Q: Which surface of the target does the binder cover?

A: It covers a patch of helices and adjoining loops on a phosphatase from Legionellales, where nonpolar side chains lie among polar ones. All structures and binding changes here are computed predictions, not observations.

Q: These are the sequences, with the nanobody numbered sequentially rather than by an antibody scheme.

Target: MKHYMHIANQIPKMEMKADAQAQAWARSARNVLIITNESIAETLTQANATAKRQNQPPLFCLPAGQHLTAKTLNDLIIKTYNNLSSQQSDKDNMTVSEIAWLGVMQQYACTKDGASAAKTKPQAMQHMQALLDF

Starting nanobody: EVQLVESGGGTVQPGGSLRLSCEVSGTDFRIIYMGWDRQAPGKQRELVATIFSSGIKAYADSVKGRFAISRDKDKNTVYLEMNNLKPEDTAVYYCDVLYYNIVNEVILRSWGQGTQVTVSS

How do they meet?

A: The binder's CDR2 lies against target L84, S85, M94 and E98, while CDR3 reaches from target T50, Q54 and Q56 across to L59, W101 and M105. Binder framework residue L47 rests on target L102 and Q106. This design is the first baseline, and a mutant replaces the baseline only by improving on it.

Q: Does the Y33→F mutant gain or lose predicted affinity?

A: It gains predicted affinity and becomes the baseline. This CDR1 residue rests against target M105 with either ring. The hydroxyl appears dispensable, though the contacts don't explain why removing it helps.

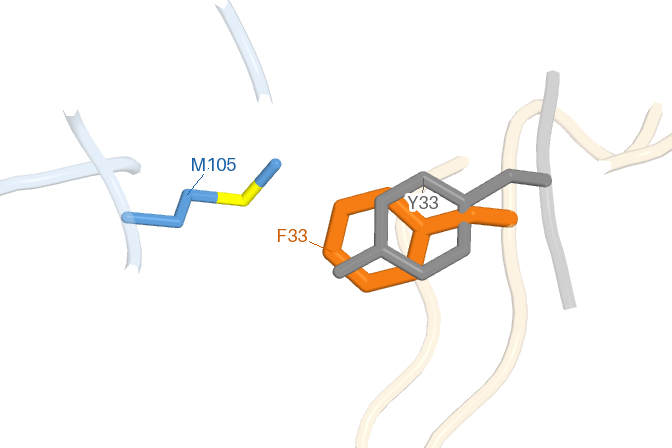
Y33→F beside target M105, with the old side chain gray, the new one orange and the target blue. Each close-up shows one of several predicted models, with close polar atoms joined by dashes; some don't hold up in repeat predictions, and the text doesn't count them.

Q: If the baseline acquires K57→T, A58→L and L98→W, which way does modelled binding move?

A: Most likely far downward. In the baseline's CDR2, the K57 backbone hydrogen-bonds to target S86 and A58 grazes target L84 and L102. In CDR3, L98 lies against target W101 and M105. The mutant has no reliable placement. The larger side chains may crowd the interface, but no single edit can be blamed.

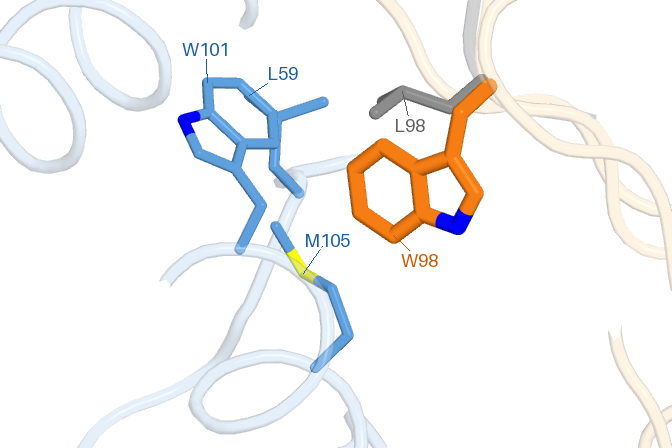
L98→W beside target L59, W101 and M105.

Q: Could A58→V alone cost the binder some of its predicted grip?

A: Yes, the modelled grip loosens. Valine settles against target L84, where alanine only brushes L84 and L102. Firmer nonpolar contact would ordinarily help, so the loss is unexplained.

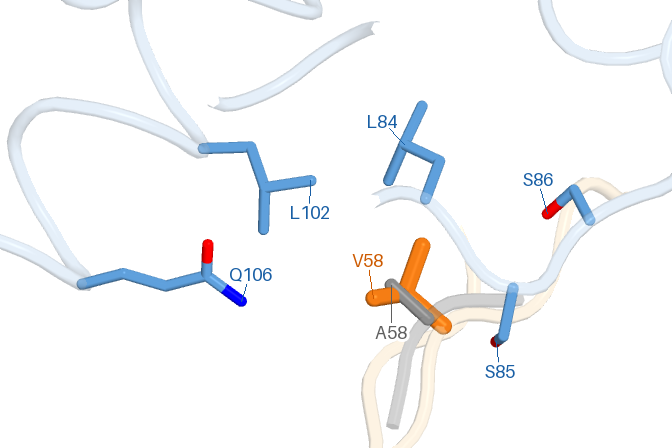
A58→V beside target L84, S85, S86, L102 and Q106.

Q: With R109→V, would you expect a stronger or weaker binder?

A: Much weaker, by prediction. R109, in CDR3, hydrogen-bonds to the backbone of target L59 and lies along L59 and M105. The mutant cannot be placed with confidence. Valine's side chain cannot make that bond and is probably too short to cover the same surface.

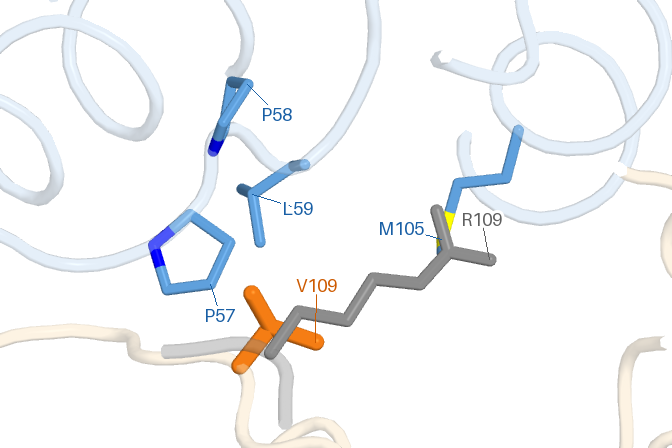
R109→V beside target P57, P58, L59 and M105.

Q: Tell me whether L98→I gains or loses computed affinity.

A: It loses computed affinity. Isoleucine keeps leucine's contacts with target W101 and M105, but binder F33 now meets W101, and binder T50 leaves target L102. Branching closer to the backbone may disturb the surrounding fit.

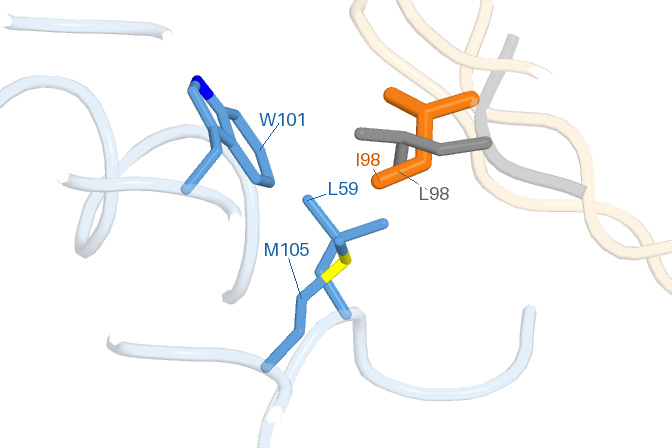
L98→I beside target L59, W101 and M105.

Q: Suppose the baseline takes on R109→L. Where does predicted binding go?

A: Sharply downward, most likely. No dependable bound arrangement emerges to replace arginine's contacts with target L59 and M105. Leucine is longer than valine yet also fares badly, suggesting that nonpolar character alone is insufficient here.

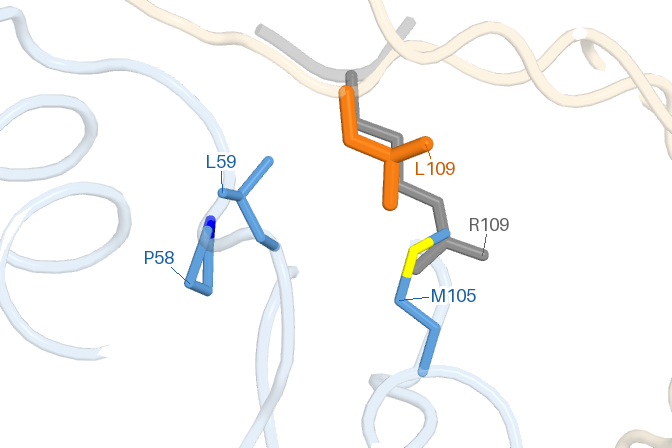
R109→L beside target P58, L59 and M105.

Q: Could V106→G cost some of the modelled grip?

A: Yes, it is predicted to loosen. V106, in CDR3, sits against target T50 and Q54, whereas glycine keeps no lasting contact. Losing the side chain probably uncovers that helix surface and may make the binder's loop floppier.

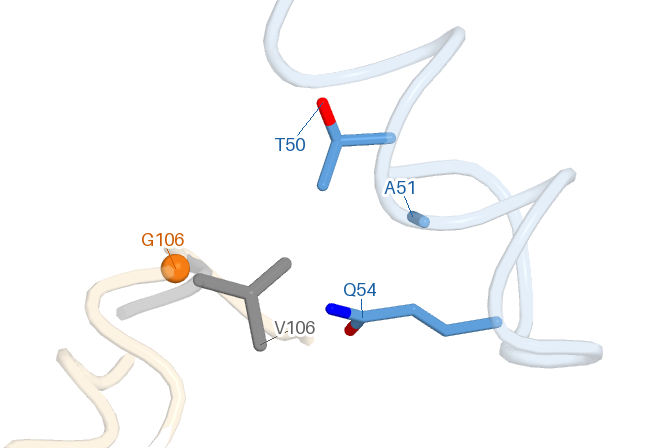
V106→G beside target T50, A51 and Q54.

Q: Would you expect L98→Y to make a stronger or weaker binder?

A: Weaker, in the model. Tyrosine keeps target M105 but loses W101, which binder F33 now touches. Binder R109 also loses its hydrogen bond to target L59. The ring seems to fit poorly where leucine sits, unsettling its neighbours.

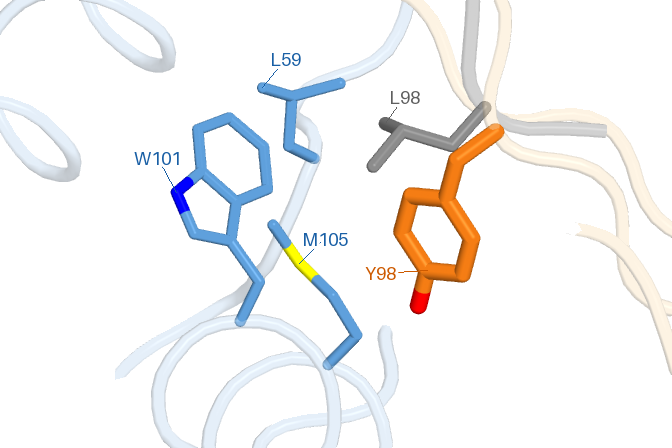
L98→Y beside target L59, W101 and M105.

Q: Does F52→Y gain or lose predicted affinity?

A: It loses a great deal in the prediction. F52, in CDR2, nestles against target M94, E98 and L102, and the mutant has no trustworthy placement. The added hydroxyl may lack room or be buried without a hydrogen-bond partner.

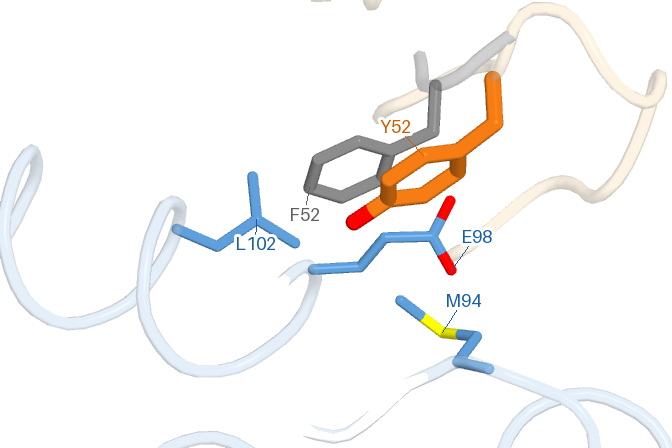
F52→Y beside target M94, E98 and L102.

Q: If the baseline acquires A58→E, which direction does computed binding take?

A: Steeply downward, most likely. Alanine's light touch on target L84 and L102 gives way to an uncertain complex. Putting a charge near those leucines probably costs water contacts that nothing replaces.

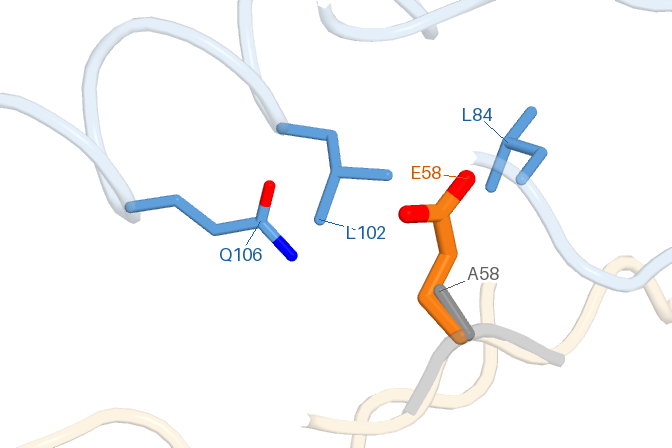
A58→E laid onto the earlier design's pose, beside target L84, L102 and Q106.

Q: Might L98→F cost the binder some predicted grip?

A: Yes, the computed grip slackens. Like tyrosine, phenylalanine keeps target M105 and cedes W101 to binder F33. Binder R109 also comes off target M105. This suggests that tyrosine's difficulty lies in the ring's shape as well as any effect of its hydroxyl.

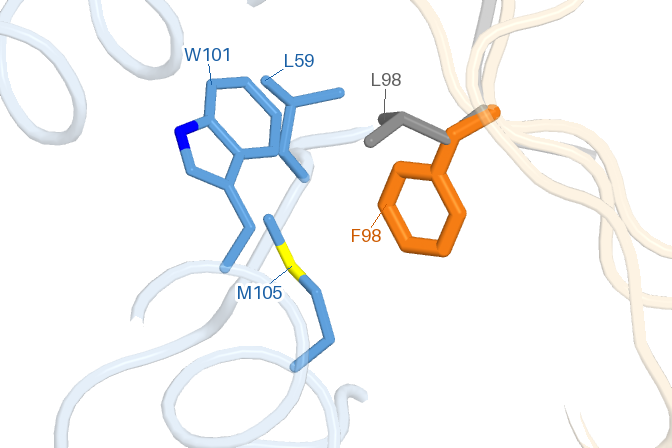
L98→F beside target L59, W101 and M105.

Q: And with L98→R, is the modelled binder stronger or weaker?

A: Far weaker, as modelled, with no convincing bound position. Leucine's place against target W101 and M105 is nonpolar and probably accommodates a long, charged side chain poorly.

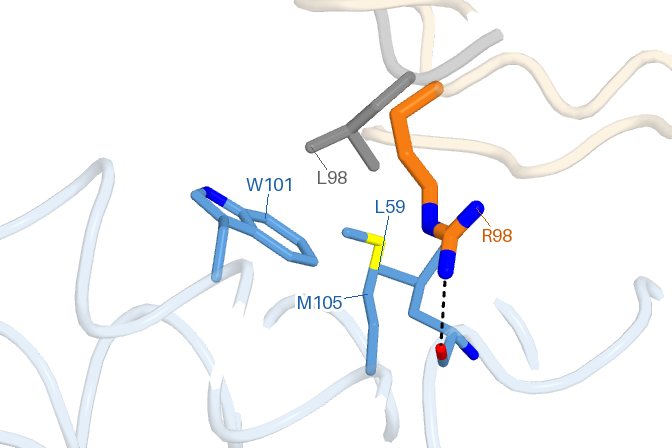
L98→R beside target L59, W101 and M105.

Q: Tell me whether predicted affinity rises or falls with V106→T.

A: It is predicted to fall. Threonine retains target Q54 but loses target T50. It resembles valine with a hydroxyl replacing a methyl, so nonpolar surface seems to matter here.

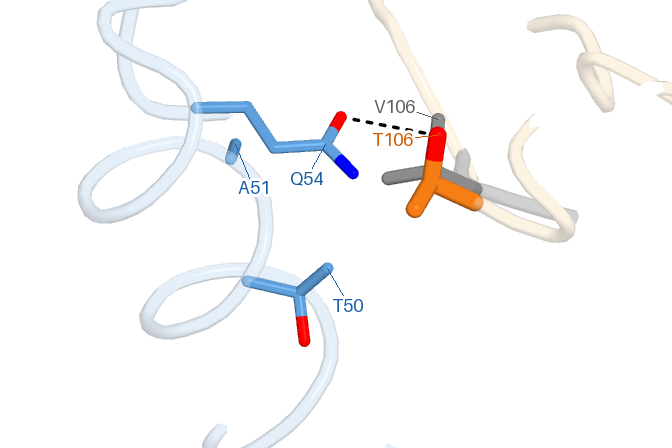
V106→T beside target T50, A51 and Q54.

Q: Suppose the baseline acquires I56→S, A58→V and V106→I. Which way does modelled binding move?

A: Far upward, most likely, and all three edits join F33 in the baseline. In CDR2, S56 keeps isoleucine's contact with target M94 but leaves D90, while binder K57 gains backbone hydrogen bonding to target D90. Binder V58 meets target L84, S89 and M94, replacing alanine's glancing contacts, and binder Y59 picks up target Q88. In CDR3, I106 adds target A51 and Q56 to T50 and Q54.

The smaller serine may let CDR2 settle closer while isoleucine covers more helix, but no edit can take sole credit. Since A58→V alone is unfavorable, either its effect depends on its neighbours or the other edits outweigh it.

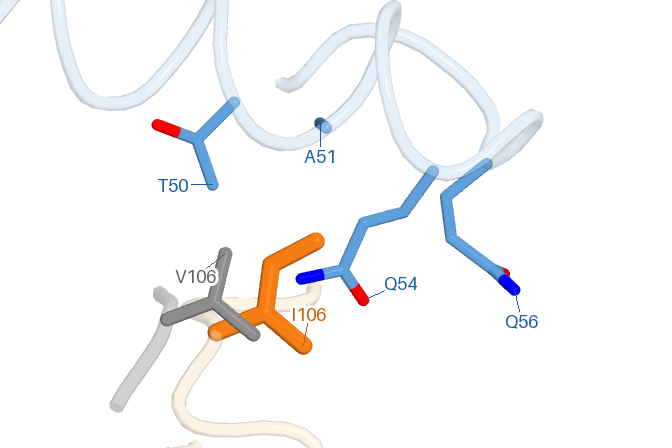
V106→I beside target T50, A51, Q54 and Q56.

Q: Could R109→Y cost some of the computed grip?

A: No, the predicted grip tightens, and this mutant becomes the baseline. Tyrosine stays on target M105 but gives up arginine's hydrogen bond to target L59. Elsewhere, binder S54 gains a hydrogen bond to target E98, while binder F33 and F52 leave target L102. A long side chain with a flat end, which arginine and tyrosine share and valine and leucine lack, may matter more than the lost bond.

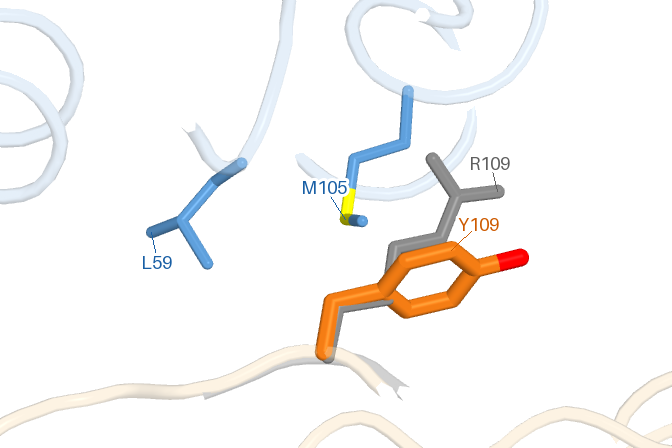
R109→Y beside target L59 and M105.

Q: With F52→N, do you expect a stronger or weaker binder?

A: Much weaker, according to the model. Phenylalanine lies against target M94 and E98, and the mutant finds no reliable seat. Small, polar asparagine probably cannot replace the ring's broad packing surface.

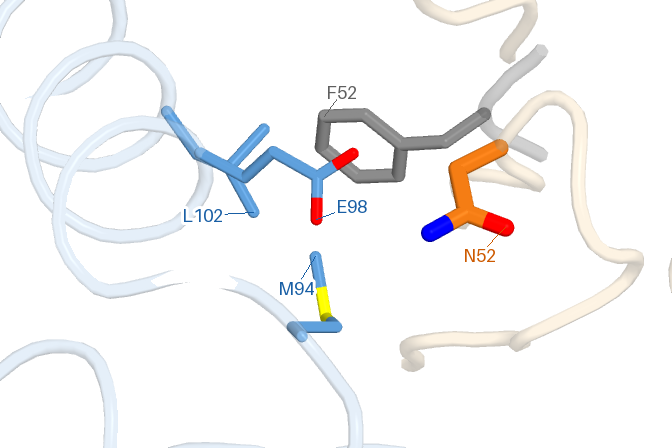
F52→N beside target M94, E98 and L102.

Q: Does a binder carrying T50→E, L98→Q and L108→R gain or lose predicted affinity?

A: It loses heavily in the prediction. In the baseline, binder T50 in CDR2 touches target L102, binder L98 meets target W101 and M105, and binder L108 in CDR3 meets target Q56. The mutant's placement is uncertain. Added charge and polarity plausibly spoil this packing, though the edits' effects cannot be separated.

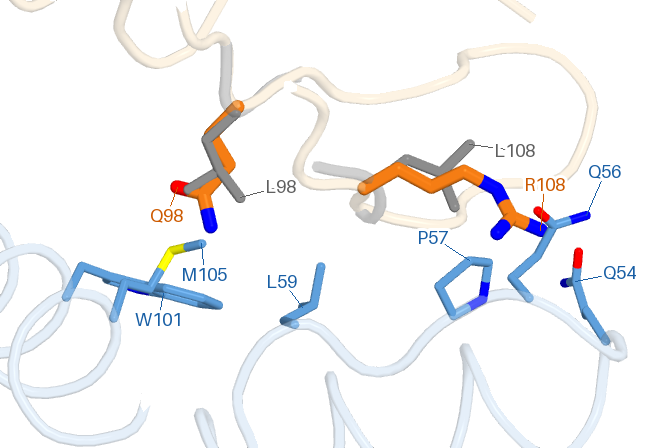
L98→Q and L108→R laid onto the earlier design's pose, beside target Q54, Q56, P57, L59, W101 and M105.

Q: If the baseline takes on N104→T, L108→P and Y109→F, where does computed binding go?

A: Most likely far downward. In CDR3, N104's backbone hydrogen bond to target Q54 and L108's contact with target Q56 disappear, and neither replacement holds a steady contact. Binder F109 keeps target M105 and adds L59, but binder I107 loses L59, while binder F52 regains target L102. Proline may distort the loop, although this mutant doesn't isolate it.

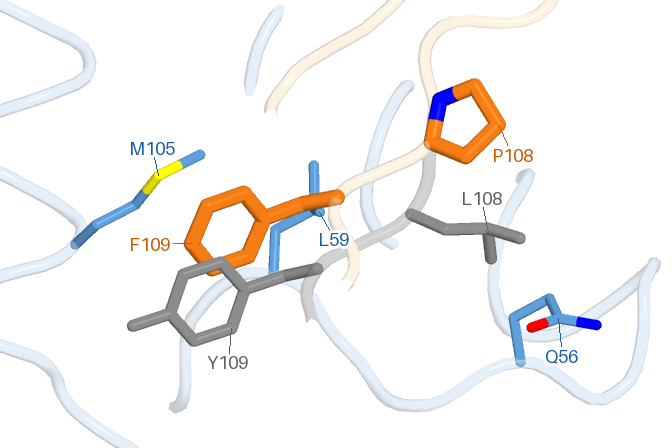
Y109→F and L108→P beside target Q56, L59 and M105.

Q: Which design comes out best overall?

A: The one carrying Y33→F, I56→S, A58→V, V106→I and R109→Y. It is predicted to bind far better than the start, with a confidently modelled interface.

Final nanobody: EVQLVESGGGTVQPGGSLRLSCEVSGTDFRIIFMGWDRQAPGKQRELVATIFSSGSKVYADSVKGRFAISRDKDKNTVYLEMNNLKPEDTAVYYCDVLYYNIVNEIILYSWGQGTQVTVSS

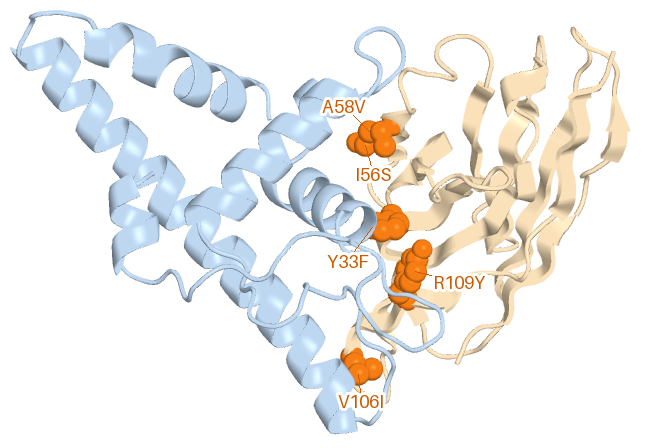
The whole final complex, with the target pale blue, the binder pale orange and side chains that differ from the start as orange spheres.

Q: What does this target want from a binder?

A: The predictions favor closely fitted nonpolar packing, supported by hydrogen bonds. In the binder's CDR3, that means leucine at 98 against target W101 and M105, and a branched nonpolar residue at 106, isoleucine in the best design, against target T50 and Q54. Binder position 109 favors tyrosine, then arginine, over target M105. The best design also keeps N104, I107 and L108 in contact, though their individual worth is untested.

In CDR2, the predictions favor phenylalanine at 52 against target M94 and E98. Binder S56 and V58 are supported only as a set with I106, where the CDR2 backbone hydrogen-bonds along the target's stretch from S85 to D90. In CDR1, phenylalanine is preferred to tyrosine at 33.

The binder edits to avoid, on these predictions, are rings, isoleucine or arginine at 98, tyrosine or asparagine at 52, glutamate or an unaccompanied valine at 58, glycine or threonine at 106, and valine or leucine at 109.